Scientist: The target is a CHAP domain-containing protein from Streptococcus, possibly just one domain of it: MPRLSLLGQGNGGDWAASARRAGFRVGSTPQVGAIACWTDGGYGHVGVVTHVDSHKRIQIQESNYAGQRYIANFRGWFDPTIAQGTVSYIYPN

The starting design is a 69-residue minibinder: NNAAWFAVALVRILAHGGSPRLQEIADRAEERIEKFDGDKVREIVIETIEEIPDSEEALRELLRRLDEQ

Modelled complex:
């Protein structure tokens, strides 16, 4: 069973390792329902993938984008591989 | 199982929401989910969504999409 406390630990660079310790699969291929995680030099960023066209064209629900403090699809279709560092995905099962 | 996954996703995006209010909501949701050992995860998720009216429509749609899988 996944442990929520393990997912709350560390910065963006540690999220993939934390997810693996909690029993989640982690990879580089986007999937609807996956948590996209970016390592952007400390704090990191996350969103939940809602649409996938290719590795370089997805949509997500996210918060804290461009100063906005609510959850929405702010970017439409965008390239997650060049947005803000290295992206990894934590898969739902 | 989808409810457990949605709870993980919700707590993660709320915790990184940047506002103190969203972080407090995430902390409460996480505590409630862990105390109930998963039995009432879906109820807690729905109640948490209702605390975030600016995002409620988006979060309910996300929950619907995850339930379809």
């Amino acid at each position: 069973m996944p442990r929520l406390s393990l997912l709350g630990q560390g910065n963006g660079g540690d999220w993939a390792a934390s997810a693996r310790r909690a029993g989640f699969r982690v990879g580089s291929t986007p999937q609807v329902g996956a948590i996209a995680c970016w390592t952007d030099g400390g704090y990191g960023h996350v969103g939940v993938v809602t649409h996938v066209d290719s590795h370089k064209r997805i949509q997500i629900q996210e918060s804290n984008y461009a100063g906005q403090r609510y959850i929405a699809n702010f970017r439409g279709w965008f390239d997650p591989t060049i947005a803000q560092g290295t992206v990894s995905y934590i898969y739902p099962n | 199982n989808n409810a457990a996954w949605f709870a993980v996703a919700l707590v993660r995006i709320l915790a990184h929401g940047g506002s103190p209010r969203l972080q407090e909501i995430a902390d409460r949701a996480e505590e409630r989910i862990e105390k109930f050992d998963g039995d009432k995860v879906r109820e807690i998720v729905i109640e948490t969504i209702e605390e975030i009216p600016d995002s409620e429509e988006a979060l309910r749609e996300l929950l619907r999409r995850l339930d379809e899988q």

What is the site like?

Colleague: It combines hydrophobic side chains, including the target's Leu4, Phe24, Ile35, Val48 and Ile71, with exposed backbone groups. The binder's first helix covers much of it. All structures and binding outcomes here are computed from modelled complexes, not measured.

Scientist: True or false: W5M+L59W costs the binder some binding.

Colleague: True, predicted binding falls. Binder Trp5 lies against the target's Phe24, Ile35, Ile90, Tyr91 and Pro92 and hydrogen-bonds to its Gly33 backbone, while binder Leu59 meets target Ile71. The variant cannot be placed reliably. Methionine lacks tryptophan's broad ring and NH donor, but either swap could be responsible. The starting design remains our reference, the best so far.

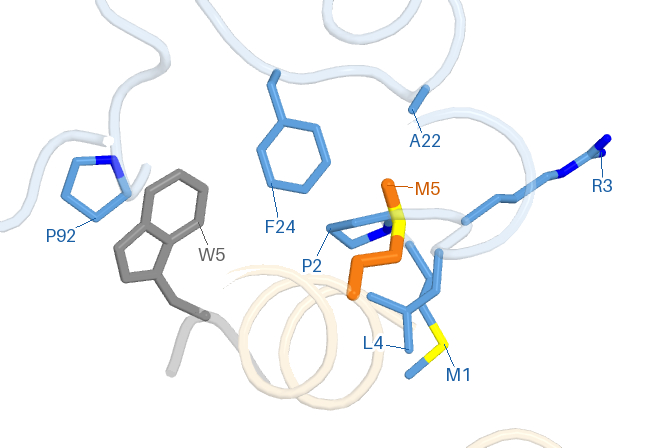
W5M near target Leu4, Phe24 and Pro92, with the variant overlaid on the earlier pose (old side chain gray, new orange, target residues blue). Each close-up shows one of several predicted models, with close polar atoms joined by dashes; the text follows the consensus of the predictions, so the two can differ.

Scientist: Good or bad for binding: Q23Y?

Colleague: Good, by prediction. In the binder's second helix, Gln23 has no lasting contact, and tyrosine only grazes target Gly8 and Gln9. The pose shifts, however: binder Phe6 reaches target Val48, and binder Leu10 and Ile49 replace Ser55 and Leu59 against target Ile71. The benefit may come from this reseating. Q23Y joins the reference.

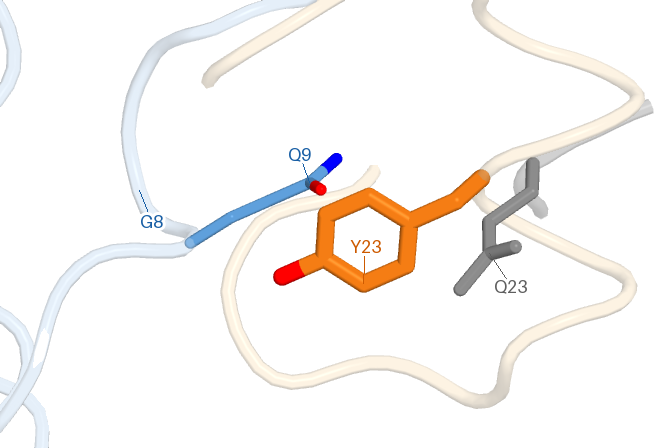
Q23Y beside target Gly8 and Gln9, with the old binder overlaid on the new pose.

Scientist: Does I13V+G18Q outperform the reference?

Colleague: Yes, by a wide predicted margin. The smaller valine in the first helix keeps target Gly47 and Val48, trading Glu62 and Ile71 for Val46. In the following loop, where glycine made no stable contact, Gln18 rests against target Arg69 and hydrogen-bonds to its backbone and to target Ser63. Binder Arg12 also gains bonds to the backbone of target Leu4 and Gly8. This variant cannot divide the credit, and both swaps carry forward.

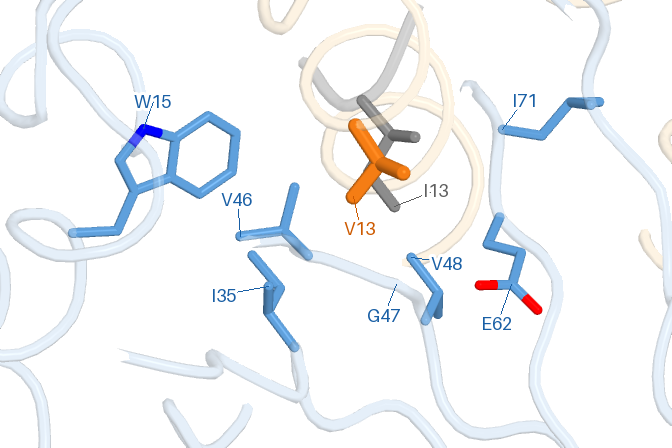
I13V among target Val46, Gly47, Val48, Glu62 and Ile71.

Scientist: If R65M goes in, what happens to binding?

Colleague: Predicted binding drops sharply. Arg65, in the binder's fourth helix, hydrogen-bonds to the backbone of target Val49. Methionine's side chain cannot donate that bond, which may be why no dependable pose emerges. Arginine stays.

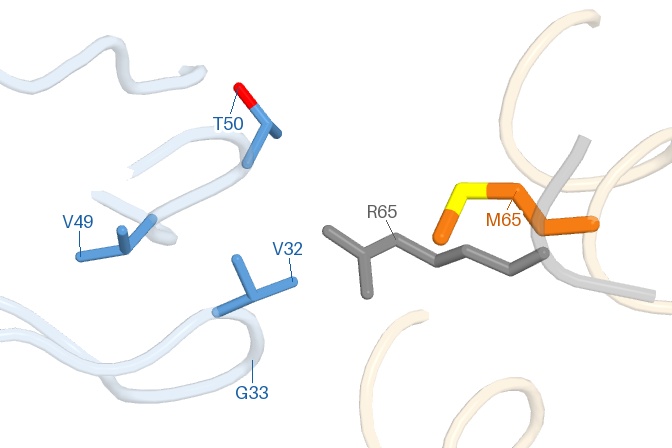
R65M near target Val49 and Thr50.

Scientist: True or false: H16A+I49L weakens binding.

Colleague: True, and the predicted loss is large. Binder His16 nestles among target Gly12, Trp15, Tyr43 and Val46, hydrogen-bonding to the Gly12 backbone. Alanine keeps only Trp15, and binder Gln18 loses its contacts. Leu49, in the binder's third helix, gains contact and a backbone hydrogen bond with target Ile71, but the pair is dropped.

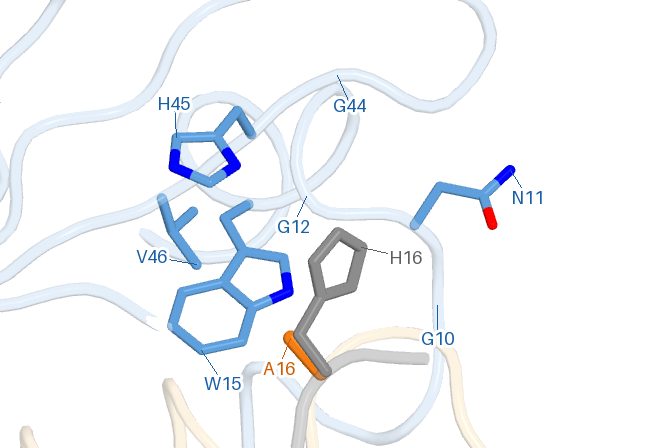
H16A near target Gly12, Trp15 and Val46.

Scientist: Is V8R+I49L good or bad?

Colleague: Very bad, in the prediction. Binder Val8 touches target Leu4. Arginine keeps that contact and bonds to the target's Pro2 backbone, while binder Leu49 again reaches target Ile71. But binder Arg12 and His16 lose hydrogen bonds to the target backbone, perhaps a poor exchange. Neither swap is kept.

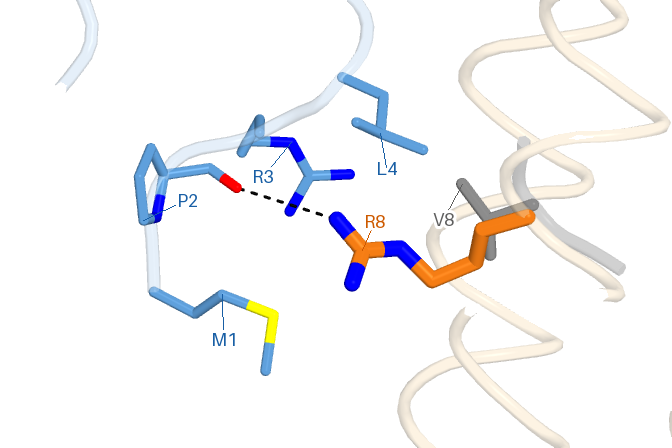
V8R beside target Pro2 and Leu4.

Scientist: Does V8R alone beat the reference?

Colleague: No, it is predicted to fall far short, even without I49L. Arginine still bonds to target Pro2 but leaves Leu4, and binder Arg12 again loses its backbone bonds. A compact hydrophobic side chain seems to suit this spot better than a long charged one.

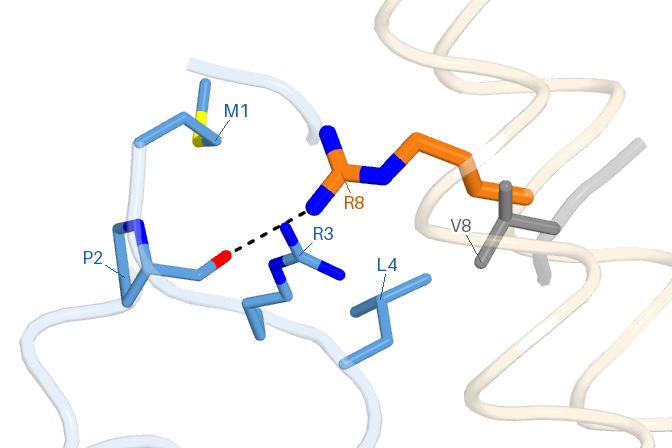
V8R near the target stretch from Met1 to Leu4.

Scientist: What does R12Y do to binding?

Colleague: It greatly reduces predicted binding. Tyrosine lies against target Leu4, Ser5 and Trp15, but gives up arginine's hydrogen bonds to the Leu4 and Gly8 backbone. Binder His16 also loses target Gly12 and Tyr43. An aromatic ring apparently cannot replace arginine's flexible reach and hydrogen-bond donors, so Arg12 stays.

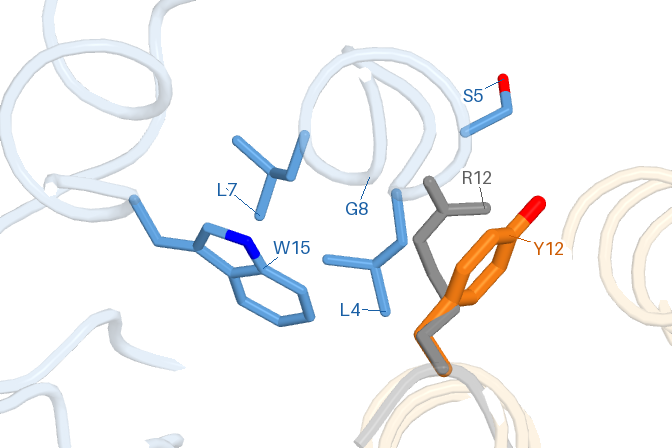
R12Y among target Leu4, Ser5, Gly8 and Trp15.

Scientist: True or false: P53G costs binding.

Colleague: True, heavily, as modelled. This binder loop proline only brushes target Tyr70, and glycine brushes Arg69 and Tyr70, so local contacts explain little. Elsewhere, binder Arg12 loses its backbone bonds. Proline's rigidity may help hold the binder in shape, and it stays.

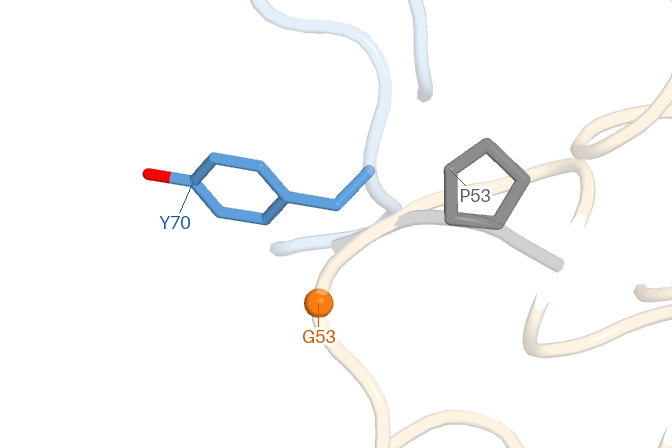
P53G beside target Tyr70, with the old binder overlaid on the new pose.

Scientist: Good or bad: Q18G?

Colleague: Bad, with a large predicted loss. Restoring glycine removes the bonds to target Ser63 and Arg69, the pose shifts, and binder Arg12 and His16 lose backbone bonds. Since Val13 is still present, this isolates glutamine's value to the reference, plausibly as an anchor for the loop.

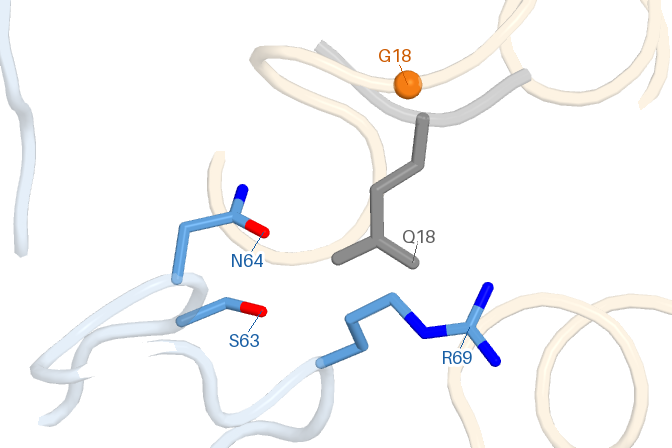
Q18G near target Ser63, Asn64 and Arg69.

Scientist: Does Q18E outperform the reference?

Colleague: No, its predicted binding is much weaker. Glutamate forms a salt bridge with target Arg69 but loses the hydrogen bonds to that residue's backbone and to target Ser63. Glutamine's amide can donate as well as accept, whereas charged glutamate only accepts. That seems to matter more than pairing charges, so Gln18 stays.

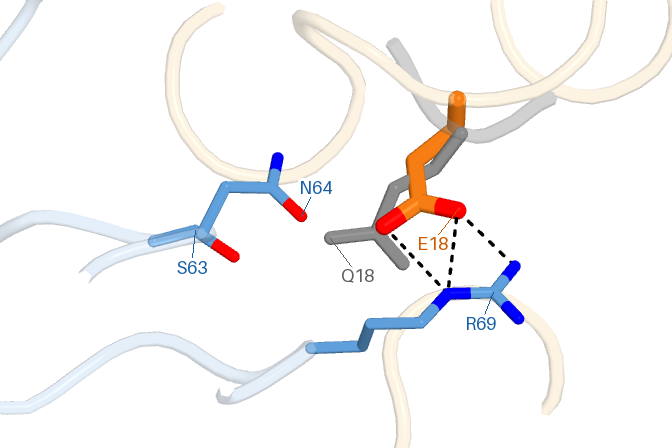
Q18E facing target Ser63, Asn64 and Arg69.

Scientist: What happens with H16A by itself?

Colleague: Predicted binding falls steeply. Alanine retains target Trp15 and a backbone bond to Asn64, but loses Gly12, Tyr43 and Val46, and the pose moves. So this swap is damaging without I49L, probably because histidine both fills the space and supplies a hydrogen bond. It is not kept.

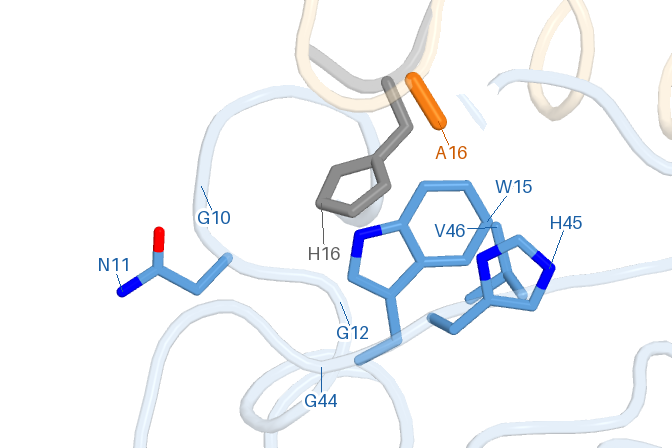
H16A beside target Gly12, Trp15 and Val46.

Scientist: True or false: V8R+P53G loses binding.

Colleague: True, the predicted loss is large, as with each alone. Binder Arg8 merely skims target Pro2, Arg3 and Leu4, and binder Gly53 skims target Tyr70. Binder Arg12 again loses its backbone bonds. Neither swap rescues the other, and the reference stands.

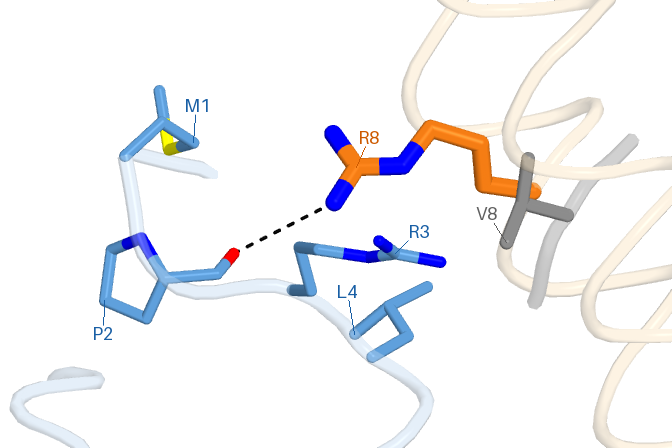
V8R near target Pro2, Arg3 and Leu4.

Scientist: Is L14G good or bad?

Colleague: Very bad for predicted binding. Leu14, late in the binder's first helix, leans on target Tyr70. Glycine loses that, hardly reaching target Ser63 and Ile71, and binder Leu10 leaves target Ile71. Glycine removes hydrophobic surface and tends to destabilize helices, and either could contribute. Leucine stays.

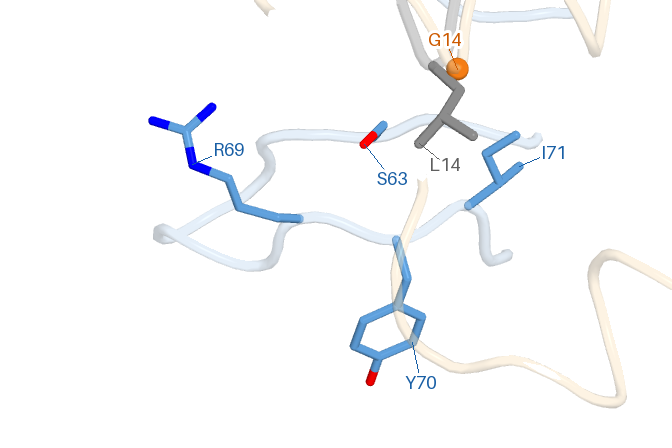
L14G near target Ser63, Tyr70 and Ile71.

Scientist: Does R12Y+E34L do better than the reference?

Colleague: No, it is predicted to do far worse. Tyrosine again forfeits the bonds to target Leu4 and Gly8. In the binder's second helix, Leu34 still touches target Arg3 but cannot form glutamate's salt bridge. R12Y is costly alone, so the share due to E34L is unclear. Both are dropped.

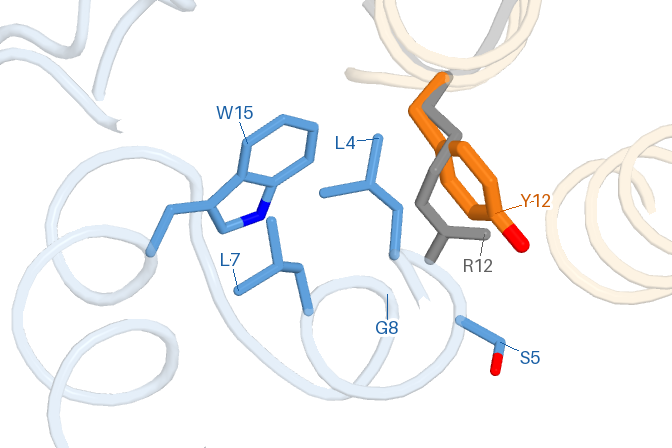
R12Y near target Leu4, Ser5, Gly8 and Trp15.

Scientist: What happens to binding with E34K?

Colleague: It declines sharply in the prediction. Lysine replaces the salt bridge with a positive charge close to target Arg3, where repulsion is likely. Binder Glu31 pairs with that arginine instead, but apparently cannot compensate. Glu34 stays.

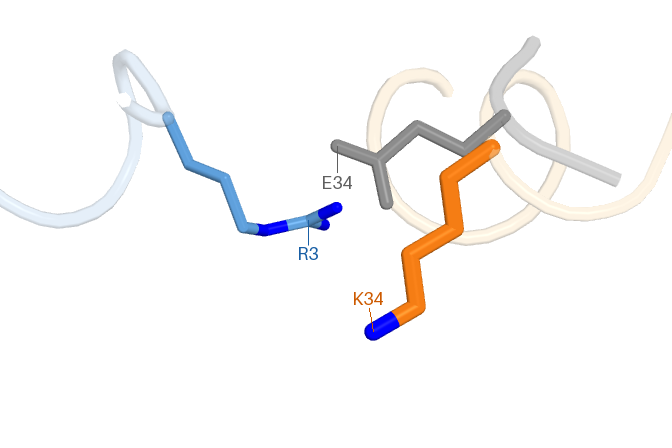
E34K next to target Arg3.

Scientist: True or false: G17W costs binding.

Colleague: True, a great deal of predicted binding is lost. This binder loop glycine scarcely meets target Tyr43 and Arg69. Tryptophan settles against target Gly10, Asn11 and Tyr43, but binder Arg12 loses its backbone bonds and Leu10 leaves target Ile71. The bulk may unseat the helix, or the turn may need glycine's flexibility. Glycine stays.

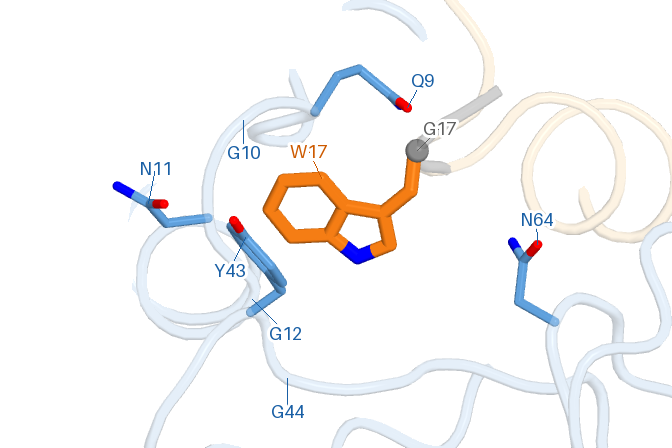
G17W near target Gly10, Asn11 and Tyr43.

Scientist: Good or bad: R12Y+S55P?

Colleague: Bad, by a wide predicted margin. Tyrosine touches target Leu4 and Ser5 without arginine's bonds. In the binder's fourth helix, proline reaches target Arg69 where serine had no lasting contact, but binder His16 and Gln18 lose their bonds to target Gly12 and Ser63. With R12Y present, proline's own effect is unknown. Neither carries forward.

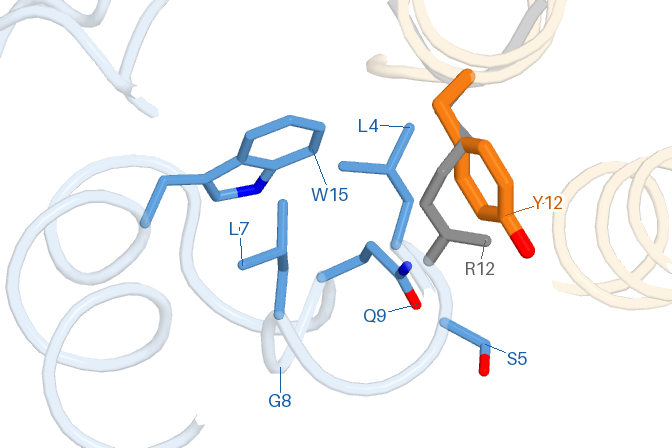
R12Y beside target Leu4, Ser5 and Gly8.

Scientist: Does W5H outperform the reference?

Colleague: No, it is predicted to underperform badly, and its placement is uncertain. Binder Trp5 spans target Leu4, Phe24, Ile35, Tyr91 and Pro92 while bonding to the Gly33 backbone. Histidine also offers a ring NH, but is smaller and more polar. Like the methionine variant, this suggests the pocket needs tryptophan's broad hydrophobic face.

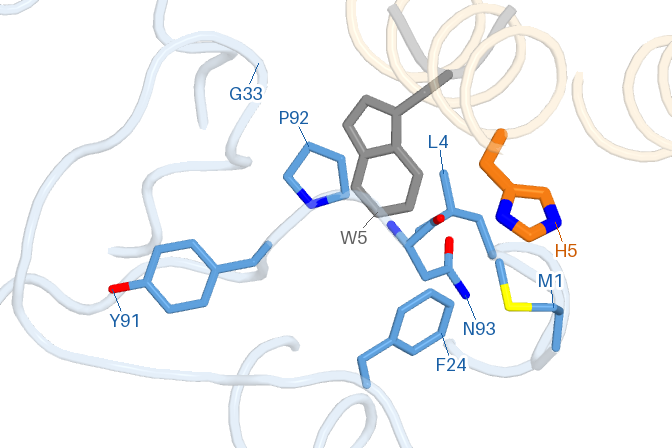
W5H near target Phe24, Gly33, Tyr91 and Pro92, with the variant overlaid on the earlier pose.

Scientist: Which design is best overall?

Colleague: The one carrying I13V+G18Q+Q23Y, with a confidently modelled interface and far better predicted binding than the start: NNAAWFAVALVRVLAHGQSPRLYEIADRAEERIEKFDGDKVREIVIETIEEIPDSEEALRELLRRLDEQ

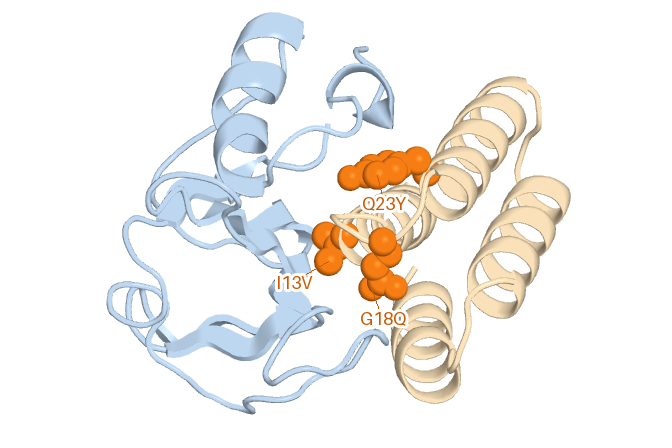
The final complex, with the target pale blue, the binder pale orange and side chains that differ from the start as orange spheres.

Scientist: So what does this target want from a binder?

Colleague: The predictions favor a hydrophobic helix face bordered by well-placed hydrogen bonds. On the binder, that means a large aromatic Trp5, compact Val8 and nonpolar Leu14, with Val13 over the target's strand, though its separate benefit is unresolved. Binder Arg12, His16 and Arg65 supply donors to the target backbone, neutral Gln18 engages target Ser63 and Arg69, and acidic Glu34 complements target Arg3. Binder Tyr23, Gly17 and Pro53 seem to support the pose or fold.

The predictions disfavor shrinking the anchoring side chains, adding bulk at binder position 17, placing positive charge at binder position 8 or 34, and trading hydrogen bonds to the target backbone for extra packing or a salt bridge.